# Reading a nanobody interface with dihydroorotate dehydrogenase

The surface this nanobody covers on dihydroorotate dehydrogenase from Alphaproteobacteria has two neighbouring parts: a patch formed largely by helices, and a stretch of strand.

Target sequence: MKNTIYKILRETEWKNFQSENIFTGSVHDKRDGFIHMSANTQLMGTLDKHYVDIKTIILAQFDAKLLQGVKWEISRGGEKFPHIYGTLTASALKQYWTLEAGENSRFTLPKNI

Starting nanobody: QVQLQESGGGLVQAGGSLRLSCAASEHTQNILNMGWFRQAPGKEREFVAAINWFNGTTYYADSVKGRFTISRDNAKRTQYLQMSSLKPEDTAVYYCAASTINEGATDSSGYDYWGQGTQVTVSS

Structure prediction before any mutation:
Amino acid sequence: MKNTIYKILRETEWKNFQSENIFTGSVHDKRDGFIHMSANTQLMGTLDKHYVDIKTIILAQFDAKLLQGVKWEISRGGEKFPHIYGTLTASALKQYWTLEAGENSRFTLPKNI
Amino acid sequence: QVQLQESGGGLVQAGGSLRLSCAASEHTQNILNMGWFRQAPGKEREFVAAINWFNGTTYYADSVKGRFTISRDNAKRTQYLQMSSLKPEDTAVYYCAASTINEGATDSSGYDYWGQGTQVTVSS
Repeated sequence: MKNTIYKILRETEWKNFQSENIFTGSVHDKRDGFIHMSANTQLMGTLDKHYVDIKTIILAQFDAKLLQGVKWEISRGGEKFPHIYGTLTASALKQYWTLEAGENSRFTLPKNI
Repeated sequence: QVQLQESGGGLVQAGGSLRLSCAASEHTQNILNMGWFRQAPGKEREFVAAINWFNGTTYYADSVKGRFTISRDNAKRTQYLQMSSLKPEDTAVYYCAASTINEGATDSSGYDYWGQGTQVTVSS
């Protein structure tokens, strides 16, 4: 899935997105001035680093071609991450999963992501 | 994998009402759209109505606007099609459909899971 990028959302963020059809960013995203996104290969690193004590997350897959302001920028560690200078829209949402942390407090990603 | 179970079809006189139900089995993938399609004898399958489960947006074929209402009950994983002011031309097999991927709500090609169909017959 070369054109798909992902956002990990908390339940309250997801509910706001559903009600408004638009996601303007987490608190962290707004502080930095862009929405932090992930490629599929970057998801476990992000979960392990930022979601350690979180029981439930929503993994949302987006079609990057339907988003405005997508930039792949180098982050700490030298790897490029997709950043959104703009918003996530409901029309760009391809699919989503509700994931629960397992016994070891780690998430299991859906197959074929 | 999603399994869909339809109910509520039957015989009704013109001007009458029916309510179709479609329940989705429990599954690990979240449903994004659910819809209804119908096929009359000698005709191609056609879109009737759909509902987006992310935001509740509804879609209707022009031929049913104002007469049919689609709704959902998320806790029961069930969609409903309330059909009112039924006409003989509404006679068809009605199919419930579901999609976990956003490839358009009104096109049958965007749906991965299908019910077996329920017959609706509207007599004059």

Numbering runs sequentially along each chain, with no antibody scheme. The target's helical patch comprises Trp14, Phe17, Gln18, Ala90 and Ser91, with loop residues Asn21 and Leu93 alongside, and the strand runs from Lys94 to Trp97. All structures and binding outcomes here are computed predictions, not laboratory measurements.

## 1. Position 32

What happens with methionine in place of Leu32, in the binder's CDR1 loop?

Result: Predicted binding is improved, and the change is carried forward. Leucine rests against the target's Tyr96 alone, whereas methionine reaches Leu93, Lys94 and Gln95 as well. The binder's Ile101 also picks up Gln95. A longer, unbranched side chain probably follows the strand more closely.

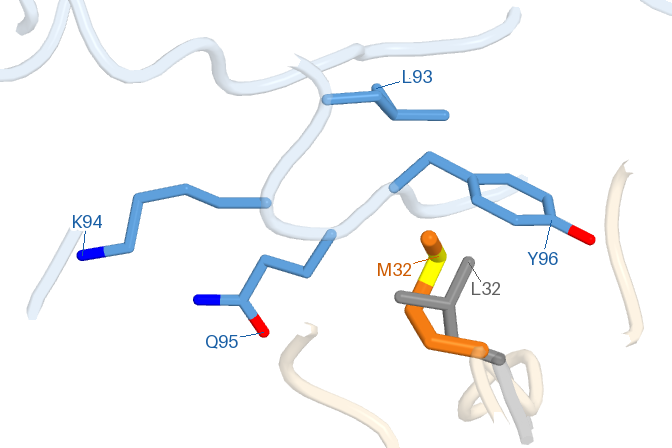
Methionine (orange) in place of Leu32 (gray), with target residues Leu93, Lys94, Gln95 and Tyr96 in blue. The close-ups each come from a single predicted structure, whose polar contacts are dashed; the text follows the consensus of the predictions, so the two can differ.

## 2. Positions 29 and 101

How does the binder fare with arginine in place of both Gln29 in CDR1 and Ile101 in CDR3?

Result: Predicted binding is essentially unchanged, so neither is kept. Unlike glutamine, Arg29 engages the target, through a salt bridge to Glu100, contact with Thr98 and a backbone hydrogen bond to Tyr96. Arg101, however, only grazes Lys94 and Gln95, and other CDR1 contacts rearrange. Gains and losses may cancel.

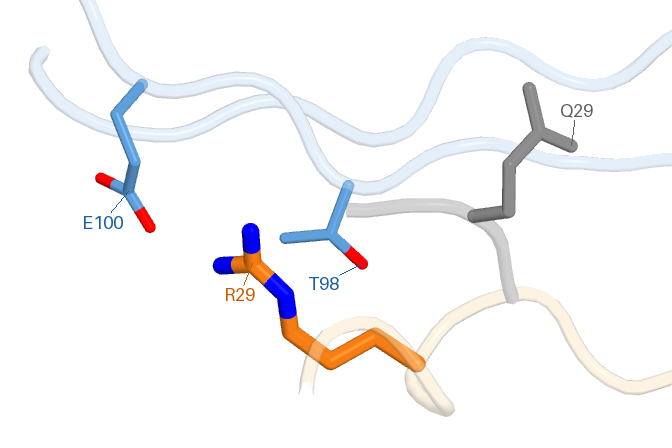
Arginine in place of Gln29 near the target's Thr98 and Glu100, with the old binder overlaid on the new pose.

## 3. Positions 54 and 101

What about tryptophan in place of Phe54 in CDR2, together with leucine in place of Ile101?

Result: The pair reduces predicted binding and is dropped. Tryptophan keeps phenylalanine's packing against the target's Trp14, Phe17, Gln18, Ala90 and Leu93, reaches Tyr96 and hydrogen-bonds to Asn21. Yet the backbone bond to Gln18 disappears, binder Asn55 loses its bond to Asn21, and binder Met32 leaves Lys94 and Gln95. Leu101 still meets Gln95. The larger ring may displace its neighbours, though neither change is tested alone.

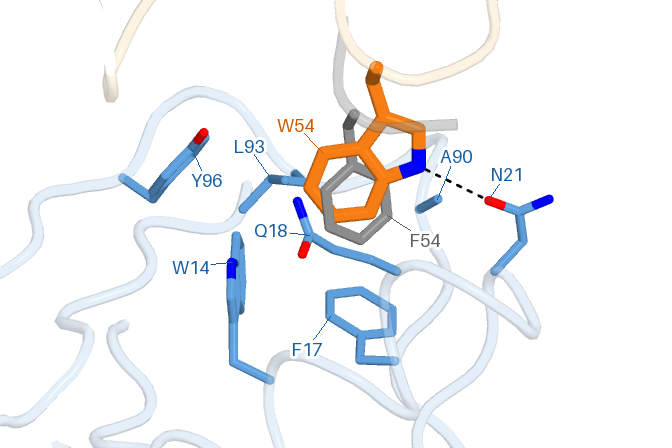
Tryptophan in place of Phe54, among target residues including Trp14, Phe17, Gln18 and Asn21.

## 4. Position 55

Does threonine in place of Asn55, in CDR2, make a difference?

Result: Predicted binding is about unchanged, and asparagine stays. Its hydrogen bond and packing with the target's Asn21 give way to faint contact with Asn21 and Ala90. That bond seems to contribute little, perhaps because water can satisfy the same groups.

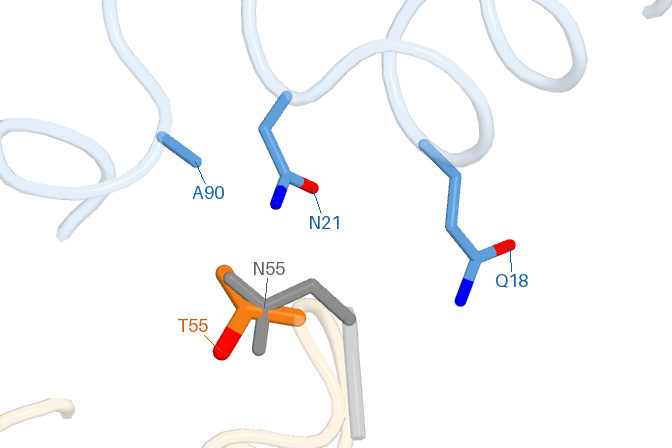
Threonine in place of Asn55, beside the target's Gln18, Asn21 and Ala90.

## 5. Positions 32 and 101

What follows from tryptophan in place of Met32 and valine in place of Ile101?

Result: Predicted binding is greatly reduced, and both are discarded. The old residues lie against the target's strand, but the variant cannot be placed reliably, so its contacts are unknown. A rigid indole may not fit where methionine does, although valine could share responsibility.

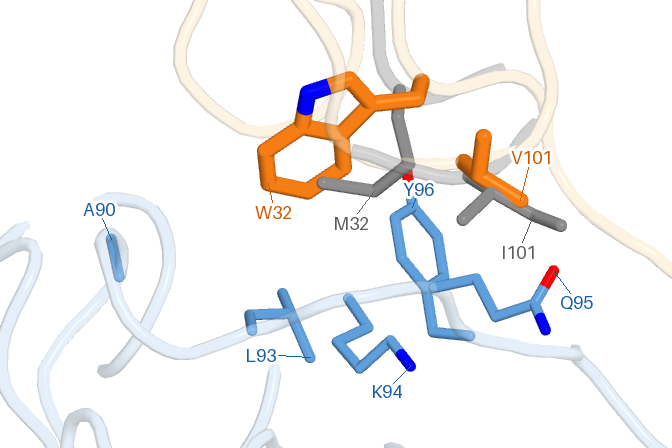
Tryptophan in place of Met32 and valine in place of Ile101, with the target's Ala90 and Leu93 through Tyr96.

## 6. Position 54

How does the interface respond to threonine in place of Phe54?

Result: This single change sharply reduces predicted binding and is not kept. Phenylalanine nestles among the target's Trp14, Phe17, Gln18, Ala90 and Leu93, while with threonine no dependable pose emerges. A small, polar side chain presumably cannot cover this largely hydrophobic patch.

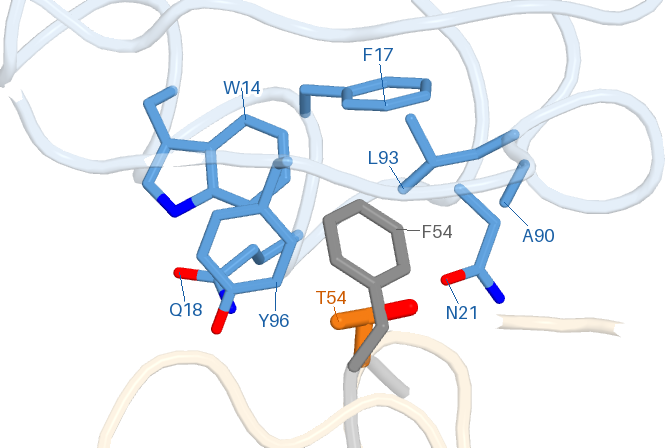
Threonine in place of Phe54, with target residues including Trp14, Phe17, Ala90 and Leu93.

## 7. Position 28

What would you expect from valine in place of Thr28, in CDR1?

Result: Predicted binding is effectively unchanged, and the best design so far stands. Neither residue makes lasting contact with the target, so exchanging a hydroxyl for a methyl group probably goes unnoticed at the interface.

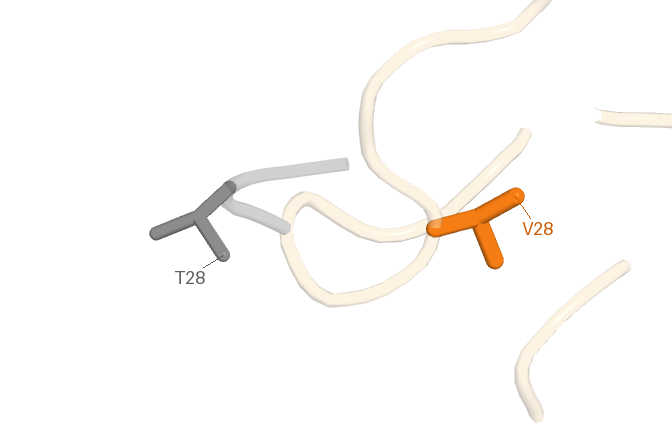
Valine in place of Thr28, with the old binder overlaid on the new pose and no target residue near enough to draw.

## 8. Position 30

And leucine in place of Asn30, further along the same loop?

Result: Here predicted binding is reduced, so asparagine remains. It sits against the target's Tyr96, whereas leucine only brushes Tyr96 and Trp97. Binder Phe54 also loses its backbone bond to Gln18, and binder Ile101 its contact with Gln95. The compact, polar asparagine may help seat the binder along the strand.

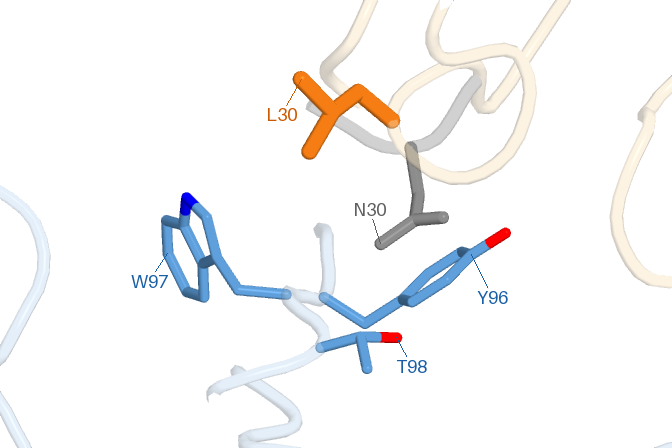
Leucine in place of Asn30, near the target's Tyr96, Trp97 and Thr98.

## 9. Position 54

Where does alanine in place of Phe54 lead?

Result: Predicted binding is severely reduced, and phenylalanine is retained. The variant has no trustworthy pose. Alanine is nonpolar, but offers the target's helical patch only a methyl group. Read alongside threonine, this suggests that the ring's broad surface is what matters.

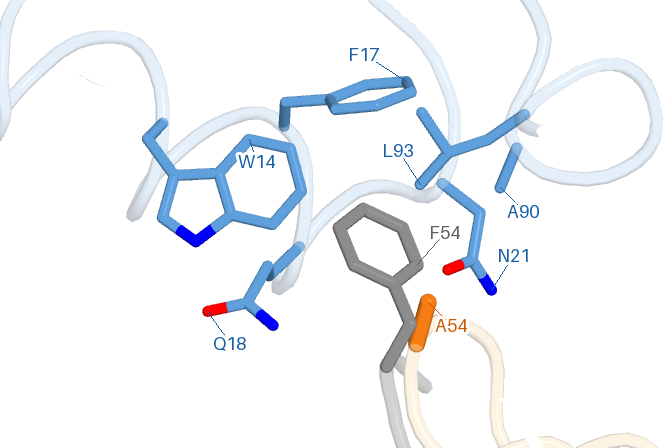
Alanine in place of Phe54, with target residues including Trp14, Phe17, Gln18 and Leu93.

## 10. Positions 32 and 102

What comes of valine in place of Met32, with alanine in place of Asn102 in CDR3?

Result: Together they greatly reduce predicted binding and are set aside. In the best design so far, Asn102 hydrogen-bonds to the backbone of the target's Leu93, pairs backbone to backbone with Lys94 and lies against it. The variant's position is uncertain. Alanine has no side-chain amide and valine lacks methionine's reach, so either loss could be responsible.

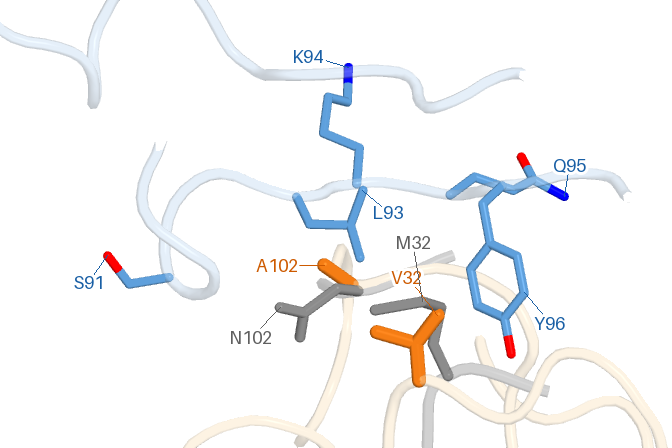
Valine in place of Met32 and alanine in place of Asn102, with the target's Ser91 and Leu93 through Tyr96.

## 11. Positions 54 and 102

How about leucine in place of Phe54 and histidine in place of Asn102?

Result: A large reduction in predicted binding follows, and neither is adopted. No reliable complex is available to inspect. Leucine may cover the target's helical patch less fully than a flat ring, and histidine may miss asparagine's bond to target Leu93, but the effects cannot be separated.

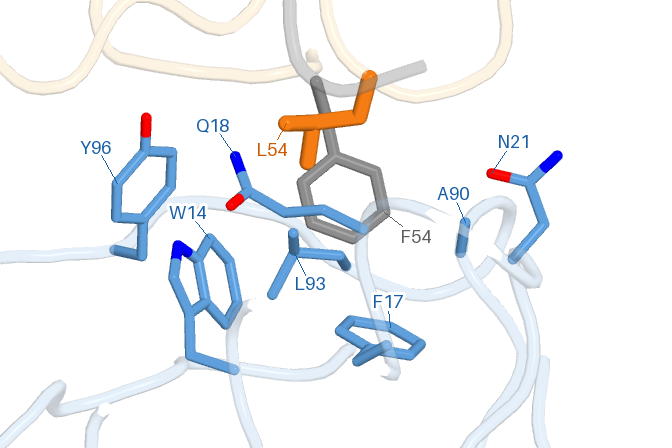
Leucine in place of Phe54, with target residues including Trp14, Phe17, Ala90 and Leu93.

## 12. Positions 32 and 55

What is the effect of phenylalanine in place of Met32 and glycine in place of Asn55?

Result: Predicted binding is reduced, and the pair is left behind. Phe32 touches the same target residues as methionine, Leu93 through Tyr96. Gly55 gives up the hydrogen bond to the target's Asn21, and binder Ile101 slips off Gln95. Threonine loses that bond without apparent cost, so the ring's rigidity or glycine's flexibility is a likelier explanation.

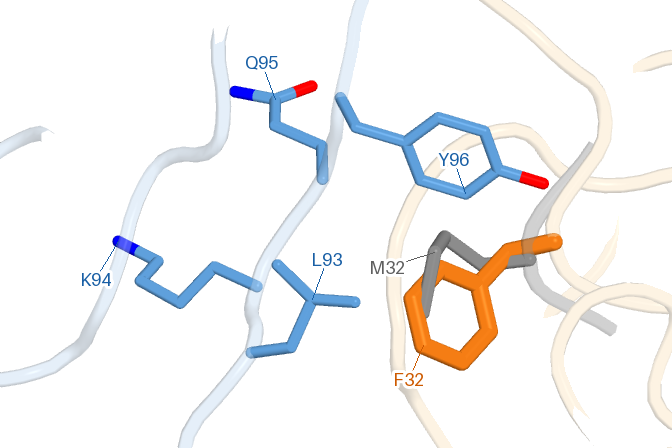
Phenylalanine in place of Met32, beside the target's Leu93, Lys94, Gln95 and Tyr96.

## 13. Position 29

What does tyrosine in place of Gln29 do?

Result: It leaves predicted binding about unchanged and is not carried forward. Glutamine has no stable target contact, while Tyr29 makes a backbone hydrogen bond to the target's Tyr96. Meanwhile, contact with target Lys94 passes from the binder's Met32 to its Ile101. As in the arginine trial, an added contact brings no clear gain.

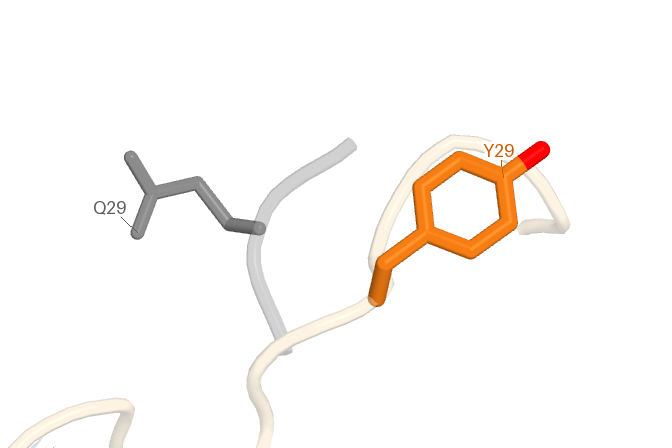
Tyrosine in place of Gln29, with the old binder overlaid on the new pose and no target residue close enough to show.

## 14. Position 33

How does leucine in place of Asn33, in CDR1, turn out?

Result: Predicted binding is improved, making this the best design so far. The contacts do not explain why. Neither residue steadily touches the target, binder Met32 loses Lys94 and Gln95, and binder Phe54 loses its backbone bond to Gln18. Leucine might influence the binder's own loop packing, but that is conjecture.

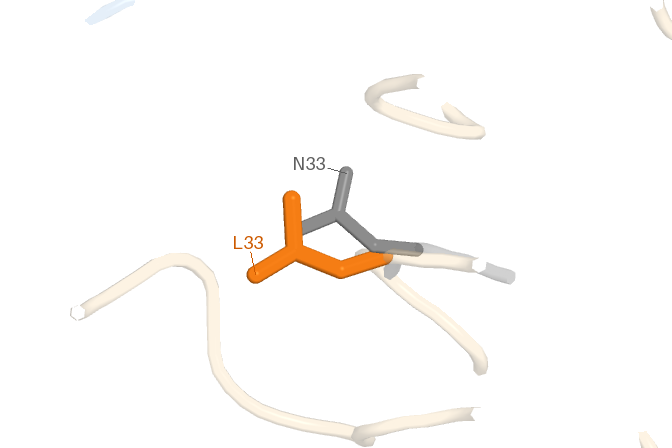
Leucine in place of Asn33, with no target residue near enough to draw.

## 15. Positions 30 and 54

What happens with methionine in place of Asn30 and aspartate in place of Phe54?

Result: Predicted binding is strongly reduced, and both are rejected. Asn30 lies against the target's Tyr96 and Phe54 covers its helical patch, but the variant finds no convincing pose. Burying a charge in that patch is probably costly, although methionine may contribute too.

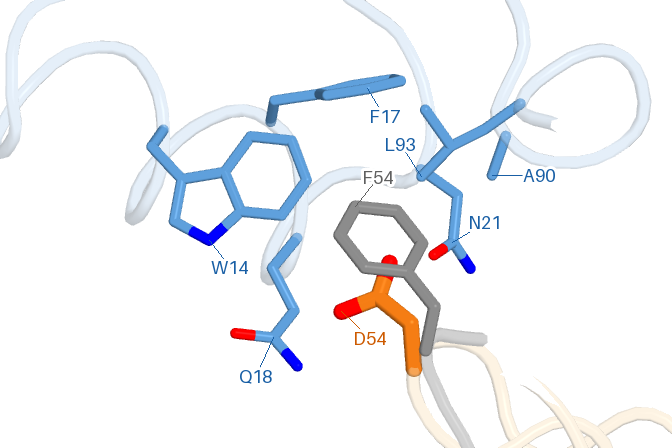
Aspartate in place of Phe54, overlaid on the earlier pose, with target residues including Trp14, Phe17 and Leu93.

## 16. Positions 32 and 54

What would you predict for arginine in place of Met32 and tyrosine in place of Phe54?

Result: The combination greatly reduces predicted binding and is not retained. Its placement is too uncertain to reveal new contacts. Arginine brings charge to where methionine meets the target's Leu93 and Tyr96, near the positive Lys94, while tyrosine brings a hydroxyl to the hydrophobic patch. Either could be unwelcome.

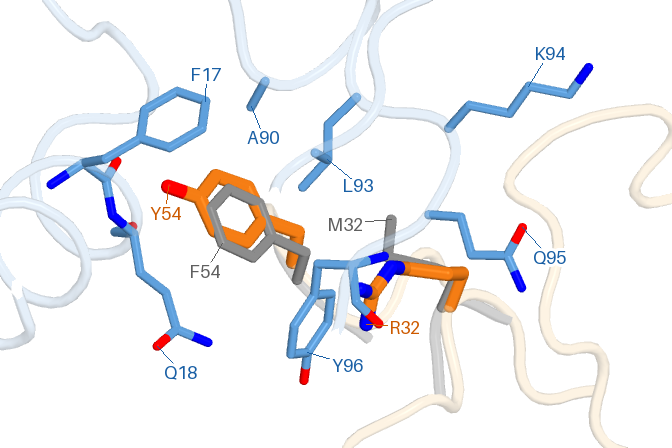
Arginine in place of Met32 and tyrosine in place of Phe54, overlaid on the earlier pose, with target residues including Phe17, Leu93, Lys94 and Tyr96.

## 17. Positions 53 and 55

And aspartate in place of Trp53 with serine in place of Asn55, both in CDR2?

Result: The pair improves predicted binding, and both are kept. Position 53 only skims the target's Gln18, before and after. Asn55 by now lightly touches the target's Asn21, Ala90 and Ser91, and serine grazes the first two. These contacts do not account for the gain. Smaller neighbours may let binder Phe54 settle better, but neither change can be credited alone.

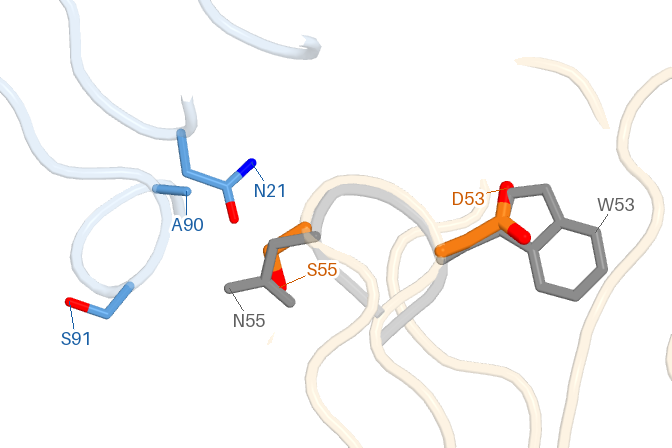
Aspartate in place of Trp53 and serine in place of Asn55, with the target's Asn21, Ala90 and Ser91.

## What this target wants from a binder

The best design overall carries Met32, Leu33, Asp53 and Ser55. Its predicted binding is greatly improved over the start, and its interface is modelled with confidence.

Final nanobody: QVQLQESGGGLVQAGGSLRLSCAASEHTQNIMLMGWFRQAPGKEREFVAAINDFSGTTYYADSVKGRFTISRDNAKRTQYLQMSSLKPEDTAVYYCAASTINEGATDSSGYDYWGQGTQVTVSS

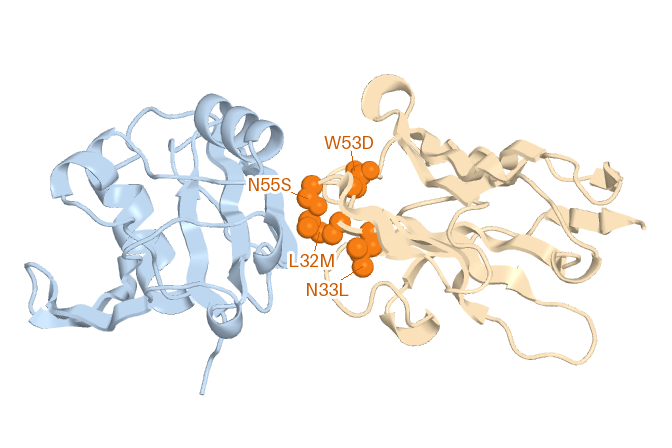
The whole final complex, with the target pale blue, the binder pale orange and side chains that differ from the start as orange spheres.

On the target's helical patch, the predictions favor phenylalanine at binder position 54, set against Trp14, Phe17, Gln18, Ala90 and Leu93. Along the strand, they favor a compact Asn30 against the target's Tyr96 and a flexible, hydrophobic Met32 against its Leu93 and Tyr96. In CDR3, Asn102 bonds to the target backbone, though it is only ever replaced in paired changes. Ile101 lies against target Lys94, and the binder's untested Glu103 forms a salt bridge with that lysine.

Outside these main contacts, the predictions favor leucine at 33 and the small, polar pair at 53 and 55, for reasons the contacts leave open. They argue against small residues at 54 and leucine at 30. On the weaker evidence of paired changes, they also discourage the other replacements tried at 54 and 102, and aromatic, short branched or positively charged side chains at 32.